# Variants of a minibinder against a DUF503 domain-containing protein

The target is a DUF503 domain-containing protein from Gammaproteobacteria.

Target sequence: MHIVILTLTFTLPGCGSLKEKRQRMGGLHERFGRSPSVAVCESGERDRHDASEWTFVIVGLSKREIESQCREIEEKIERIVDARVMNVEREFI

Starting binder sequence: MKGRRDPAFRAEAEEILAELQRKVDEGSDLTPDQIFSQLASQVAEALLRANGMDAEEVMNAWSNN

In silico complex, binder last:
Amino acid sequence: MHIVILTLTFTLPGCGSLKEKRQRMGGLHERFGRSPSVAVCESGERDRHDASEWTFVIVGLSKREIESQCREIEEKIERIVDARVMNVEREFI
Amino acid sequence: MKGRRDPAFRAEAEEILAELQRKVDEGSDLTPDQIFSQLASQVAEALLRANGMDAEEVMNAWSNN
Repeated sequence: MHIVILTLTFTLPGCGSLKEKRQRMGGLHERFGRSPSVAVCESGERDRHDASEWTFVIVGLSKREIESQCREIEEKIERIVDARVMNVEREFI
Repeated sequence: MKGRRDPAFRAEAEEILAELQRKVDEGSDLTPDQIFSQLASQVAEALLRANGMDAEEVMNAWSNN
């Protein structure tokens, strides 16, 4: 079994409140947190309305499977989240 | 996320993995989904503790249904 830590950082141009940030981020916990192999949370910038950091802990039987999951998450985020992705980092354990 | 490269966190994550692997090798009753869920949630808790979040905050922040 393998573990990856996937962290995405965002900026939200023109976002004026934490309520607006929550709406624009599109419910990442609800979208990805139902999978038994994925844990997800906002891991930083929680008190800022113009930035956000989200971390995923992803488990799988192979690196190839985990890399496929990372790609799927990243692609879906780009379509759904109303924010600019500034950085994507993967750290295998 | 701060701490993901921290040697102490990484050692803890490896210990969690090794313990779960031992349970599987010894004939655990856990399903594959339960094993994945347990691993993901325990590693997530360790990572958030390494970043200074308290236990209740950690439990509320990570969801693994």

None of these binders has been made or assayed, and all structures and effects on binding are computed predictions.

1. The edit F36M, in helix 2 of the binder, is predicted to be tolerated, ranking about level with the starting design. F36 lies against the target's M1, S37, V59 and L61. Methionine keeps all of these except L61, and the binder's neighbouring I35 loses its contact with the target's M1. A flexible nonpolar chain appears to serve about as well as the ring, and the starting design remains the running best.

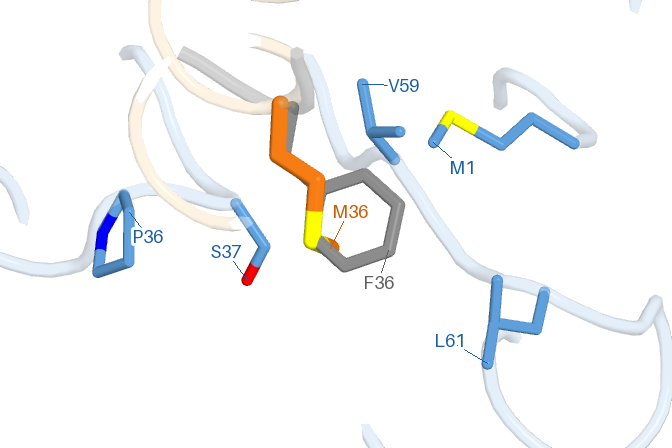
F36M, with the old side chain in gray, the new one in orange and target residues M1, P36, S37, V59 and L61 in blue. In every panel, a dashed line is a polar contact in that particular model; some don't hold up in repeat predictions, and the text doesn't count them.

2. With S63A, in the binder's C-terminal loop, the modelled interface is essentially unchanged. Neither serine nor alanine makes a lasting contact with the target, so removing the hydroxyl probably costs no interaction. The edit is not carried forward.

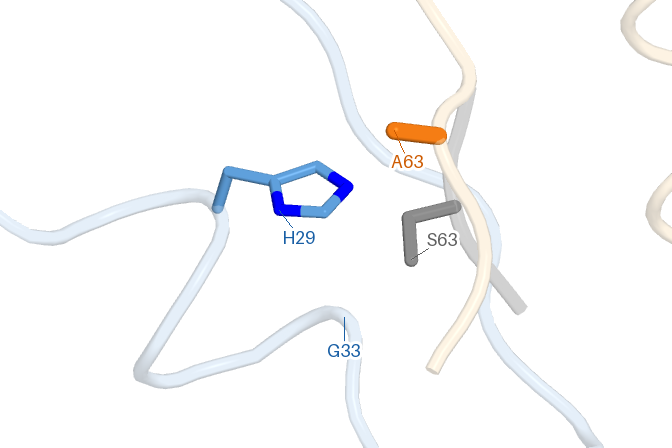
S63A, shown with target residues H29 and G33.

3. L39Q, in helix 2, is predicted to diminish binding severely. Leucine rests on a nonpolar patch formed by the target's M1, I3 and V59, whereas glutamine finds no stable partner. The binder's I35 also parts from the target's M1, and the binder's own M1 from the target's T55. The likely cause is that a polar amide is poorly suited to burial among hydrophobic side chains that cannot satisfy its hydrogen bonds. L39 stays.

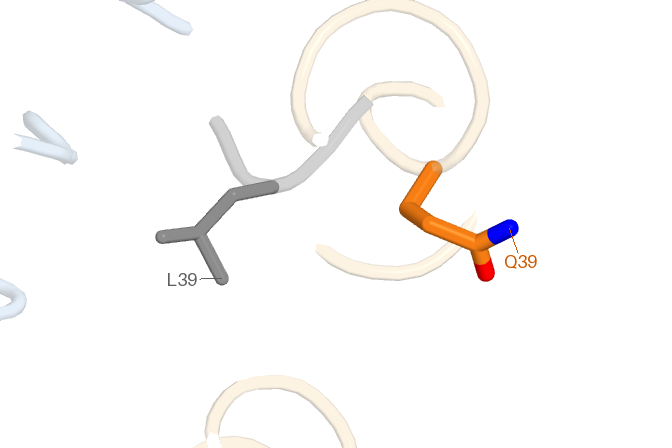
L39Q, with the old binder overlaid on the new pose and no target residue near enough to draw.

4. When R4V is made in the binder's N-terminal loop, the modelled interface improves. Arginine touches the target's I5, E89 and E91 and forms a salt bridge with E89. Valine gives up E89 but stays against I5 and E91, while the backbone of the binder's M1 gains a hydrogen bond to the target's E53. A compact, branched side chain may cover I5 with less flexibility to lose, outweighing the salt bridge. This variant becomes the running best.

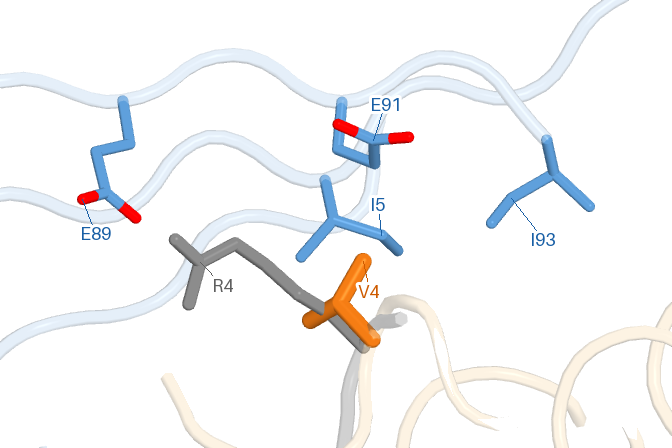
R4V, shown with target residues I5, E89, E91 and I93.

5. R5V, the same substitution one residue along the loop, is predicted to be tolerated. R5 lies against the target's E91 and forms a salt bridge with it; valine has no persistent contact, and the binder's M1 no longer rests on the target's T7. The bridge seems dispensable, perhaps because the binder's R10 can also pair with E91. The running best keeps R5.

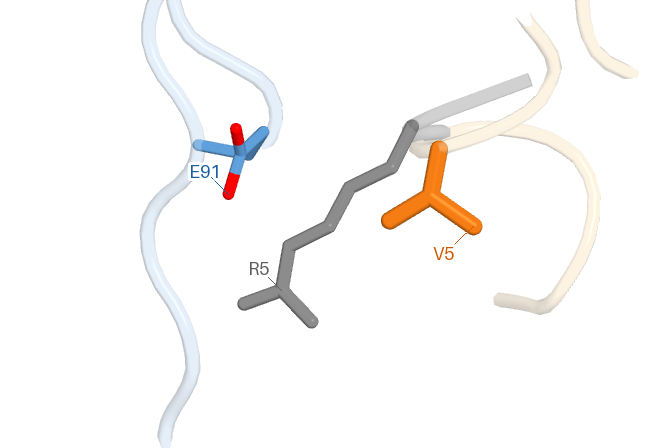
R5V, shown with target residue E91.

6. In helix 1, L17F is expected to hurt binding. Both leucine and phenylalanine contact the target's M1, so the larger side chain adds no partner, and the binder's I35 loses its own contact with that methionine. The rigid ring may fit less well in a space where several binder side chains converge. Leucine is retained.

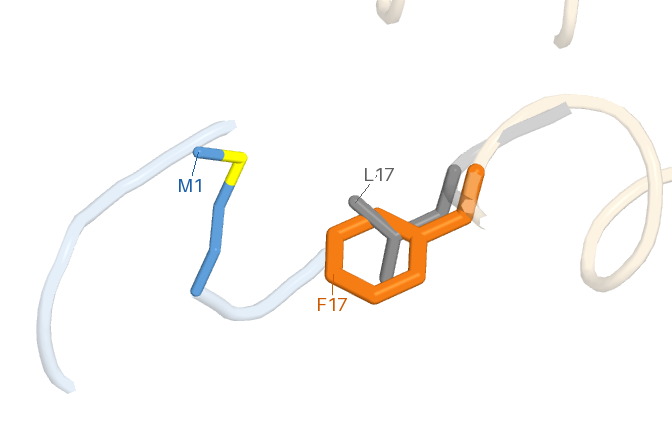
L17F, shown with the target's M1.

7. A13L, also in helix 1, is predicted to be highly damaging. Alanine only grazes the target's I93, while leucine presses against its I3, I5 and I93, and the binder shifts position. In the new pose the binder's V4 meets the target's S43 and T55, and R5 forms a salt bridge with the target's E53, but the binder's M1 loses its packing against the target's T7 and S43 and its hydrogen bond to E53. The added bulk probably pushes the binder out of a better fit, despite the matching hydrophobic chemistry. The edit is dropped.

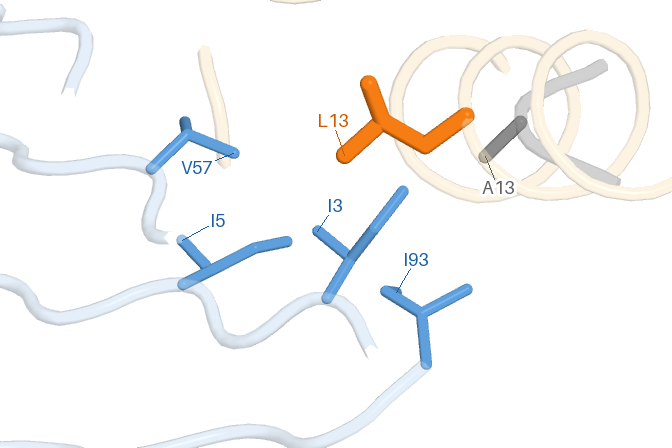
A13L, shown with target residues I3, I5, V57 and I93.

8. N65D, at the binder's C terminus, leaves predicted binding about where it was. Asparagine has no regular partner, and aspartate only brushes the target's R22; elsewhere, the binder's R5 gains a salt bridge with the target's E89. The negative charge complements R22, but so marginal a contact at a chain end presumably contributes little. The running best is unchanged.

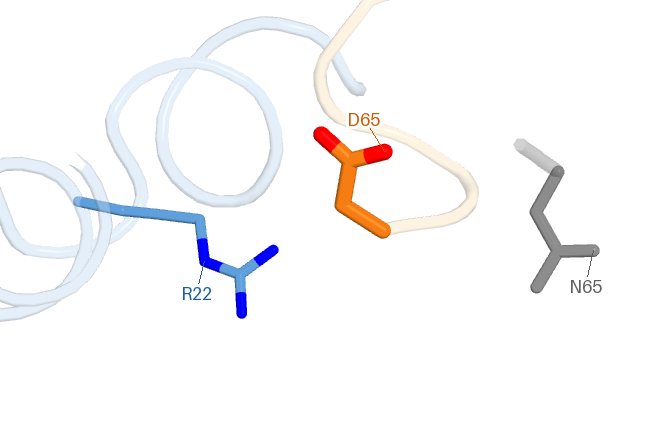
N65D and target residue R22, with the old binder overlaid on the new pose.

9. At the same position, N65Q is predicted to be neutral. Lengthening the amide side chain by a methylene group still leaves it without a sustained contact with the target, consistent with a loosely held tail. The edit is not kept.

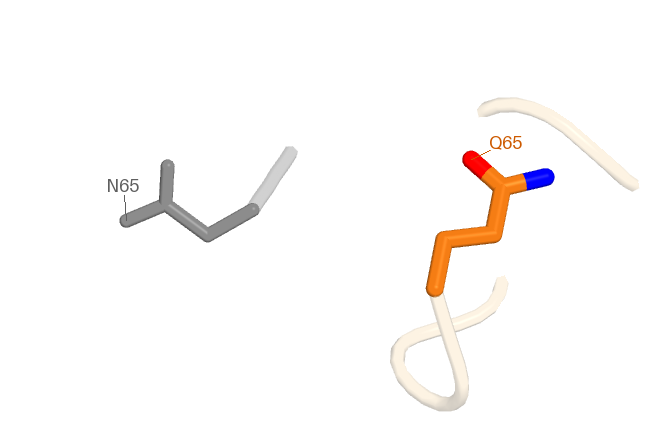
N65Q, with the old binder superimposed on the new pose and no target residue close enough to show.

10. The helix 2 edit S37M is expected neither to help nor to hurt. Serine and methionine both lie against the target's P36 and form the same backbone-to-backbone hydrogen bond with it. Farther away, the binder's A61 gains contact with the target's C41, and the binder's M1 loses contact with the target's T7. A main-chain bond needs no particular side chain, which may explain the tolerance. The running best keeps serine.

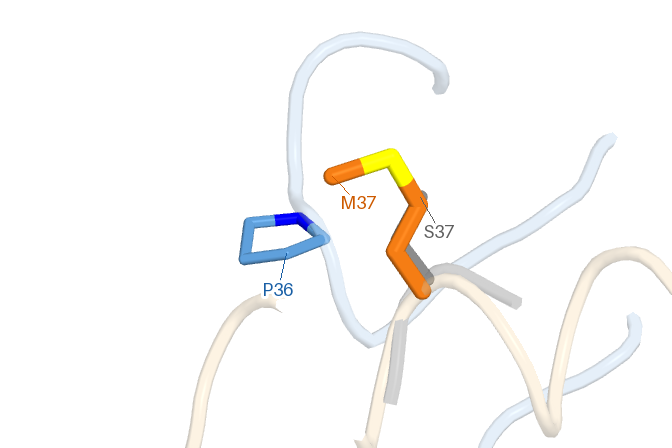
The binder edit S37M, shown with target residue P36.

11. With M1R, at the binder's N terminus, the modelled interface deteriorates. Methionine lies across the target's strand residues T7, S43 and T55, with its backbone hydrogen-bonded to E53. Arginine loses all of this and makes only a glancing contact with the target's E89. The binder's L47 also leaves the target's I5, although the binder's M53 reaches the target's R46. This uncharged patch of the sheet apparently suits methionine better than a charged side chain, and the edit is discarded.

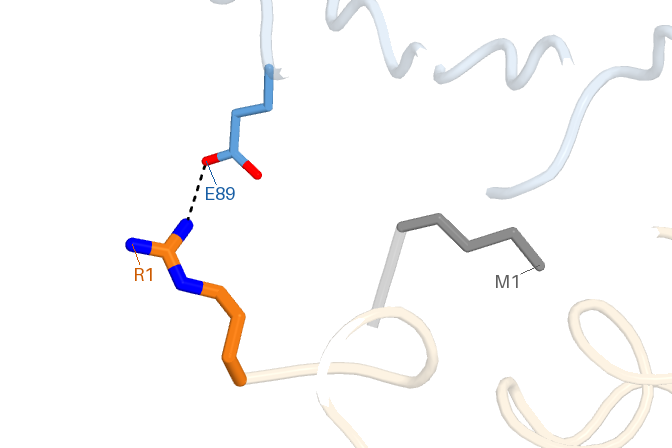
The binder edit M1R and target residue E89, with the old binder overlaid on the new pose.

12. V4H, in the N-terminal loop, is predicted to diminish binding. Histidine keeps valine's contacts with the target's I5 and E91 and adds a hydrogen bond to E89. However, the binder's R5 switches its salt bridge from the target's E91 to E89, and the binder's M1 comes away from the target's T7 and S43. Both arginine and histidine at position 4 engage E89 and both rank below valine, suggesting that a small nonpolar side chain matters more here than a polar link. V4 stays.

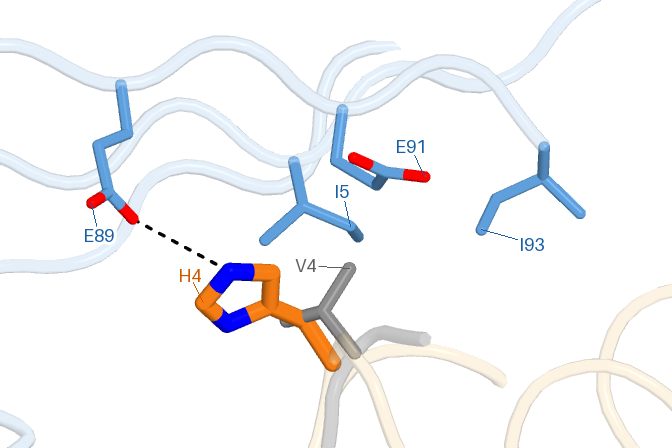
V4H, shown with target residues I5, E89, E91 and I93.

13. V24Y, in helix 1, is predicted to be advantageous. Valine makes no consistent contact with the target, whereas the longer tyrosine reaches its loop residue L61. The binder's Q21 now lies against the target's M1 and hydrogen-bonds to its backbone, and the backbone of the binder's M1 gains a hydrogen bond to the target's T7. The ring plausibly spans a gap and helps settle helix 1 against the target. The running best now carries R4V and V24Y.

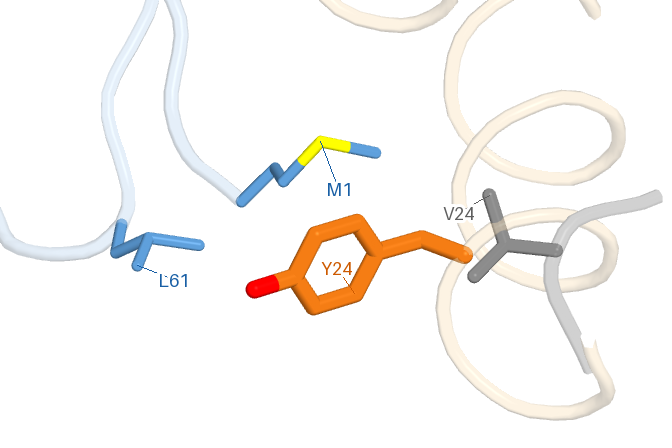
V24Y and target residues M1 and L61, with the old binder overlaid on the new pose.

14. F36S, in helix 2, is predicted to be tolerated. In the running best, phenylalanine contacts the target's M1, S37 and L61; serine merely skims the target's M1, P36, S37 and V59. Meanwhile the binder's A40 gains the target's V38, and the binder's V58 gains the target's C41 and R46, which may offset the loss. Together with F36M, this suggests that the ring is not essential, however well connected it looks. The edit is not adopted.

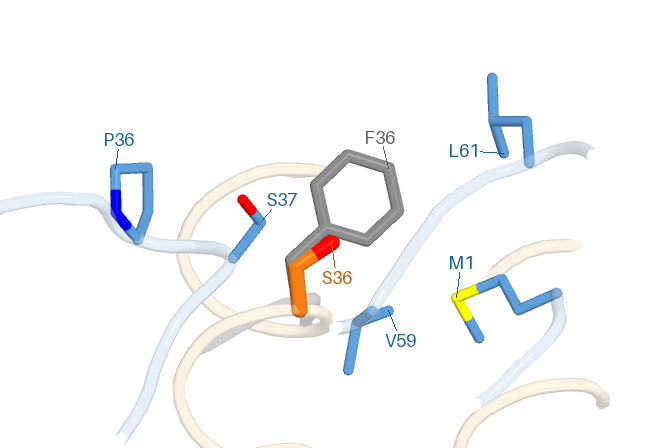
F36S, shown with target residues M1, P36, S37, V59 and L61.

15. After W62Y, in the C-terminal loop, the modelled interface is about as favorable as before. Tryptophan sits on the target's A39 and C41, while the smaller tyrosine only lightly touches its H29, V40 and C41. The binder's L48 picks up the target's S43, and the binder's M1 loses its backbone hydrogen bond to the target's T7. Tryptophan's packing seems to add little in this background, but the running best retains it.

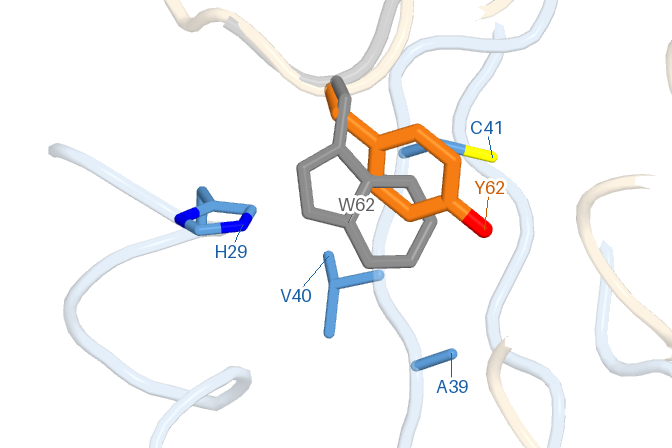
W62Y, shown with target residues H29, A39, V40 and C41.

16. N65Q, now made in the presence of Y24, is again predicted to have no appreciable effect. Asparagine remains without a settled contact, and glutamine makes only faint ones with the target's H29 and V40. The terminal residue appears largely irrelevant to the fit, and N65 stays.

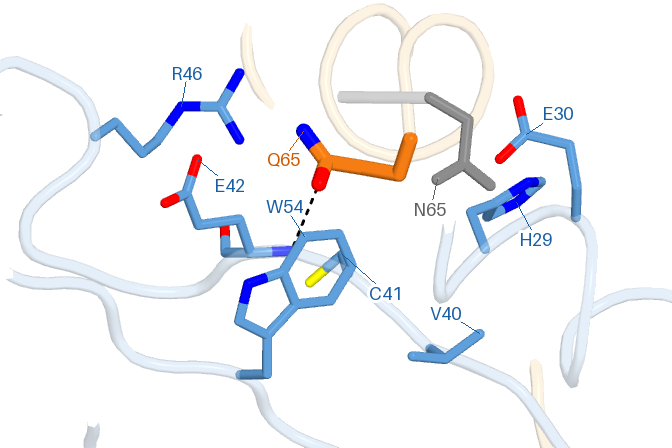
N65Q, shown with target residues H29, E30, V40, C41, E42, R46 and W54.

17. In helix 3, A61V is predicted to be tolerated without benefit. Alanine is just within reach of the target's C41, E42 and R46, and valine makes a firmer contact with C41. The added nonpolar surface may be too small to matter, and the edit is not carried forward.

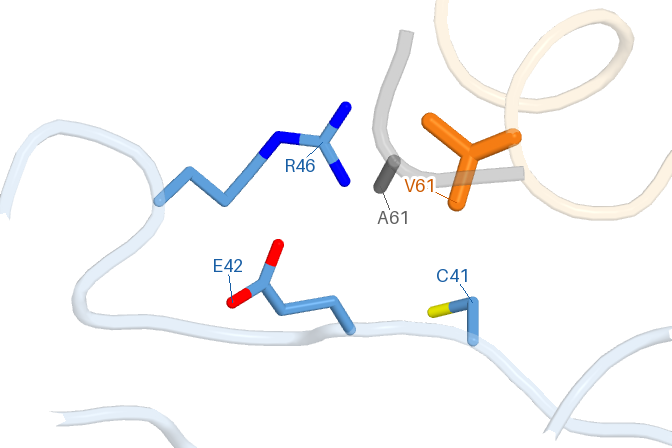
A61V, shown with target residues C41, E42 and R46.

18. A44L, in helix 2, is predicted to boost binding. Alanine contacts only the target's V57; leucine keeps it and extends over A39, V40 and C41 on the target's sheet. The binder's A40 gains the target's V38 and A39, and the binder's V58 gains C41. In exchange, the binder's W62 leaves A39 and C41, and its L47 leaves the target's I5. Leucine probably fills hydrophobic space that alanine cannot, covering from a helix what W62 had covered from a loop. The edit joins the running best.

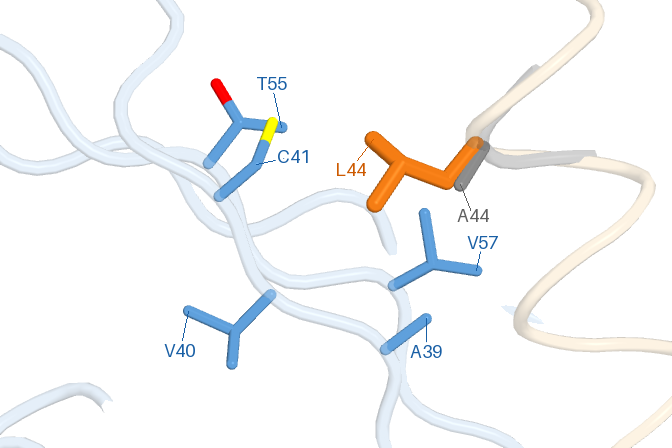
A44L, shown with target residues A39, V40, C41, T55 and V57.

The best design overall combines R4V, V24Y and A44L. It is predicted to bind far better than the starting design, and its interface is modelled with confidence.

Final binder sequence: MKGVRDPAFRAEAEEILAELQRKYDEGSDLTPDQIFSQLASQVLEALLRANGMDAEEVMNAWSNN

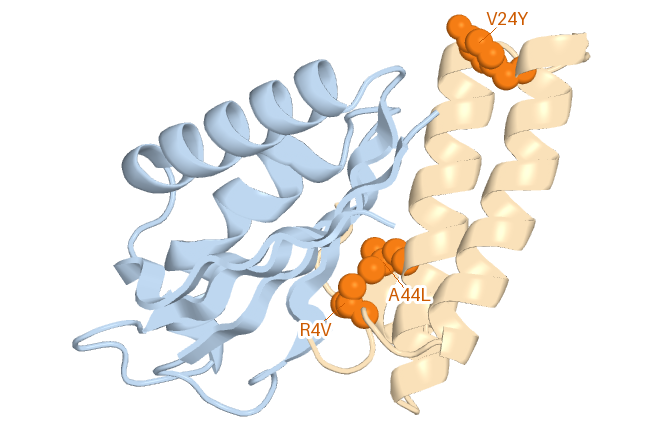
The final complex, with the target in pale blue, the binder in pale orange and the side chains that differ from the start as orange spheres.

The predictions favor a binder that covers the target's sheet with well-fitted nonpolar side chains, mainly from helix 2. The binder's L39 lies on the target's M1, I3 and V59, V43 on its I3 and V57, and L44 on its A39, V40, C41 and V57. On helix 1, they favor a small residue at position 13, leucine at 17, and a side chain such as tyrosine at 24 that can reach the target's L61. In the N-terminal loop, they favor methionine at position 1, over the target's S43 and T55, and a compact valine at 4, against its I5.

Polar contacts border this core. The binder's R10 pairs with the target's E91 and bonds to the backbone of F92, Q21 bonds to the backbone of the target's M1, and the binder's S37 backbone bonds to that of the target's P36. In the final model, the binder's W62 lies against the target's R22, M25, G26, H29 and W54 and hydrogen-bonds to E42. No trial isolates the value of these contacts. Binder positions 5, 36, 37, 61, 62, 63 and 65 accept the substitutions tried, although all were examined before A44L changed the surroundings of W62.

The predictions disfavor a polar side chain at binder position 39 and added bulk at 13 most strongly, followed by an aromatic ring at 17, arginine at 1, and arginine or histidine at 4. They appear to reward a larger side chain where it reaches nonpolar target surface that has room for it, as at positions 24 and 44.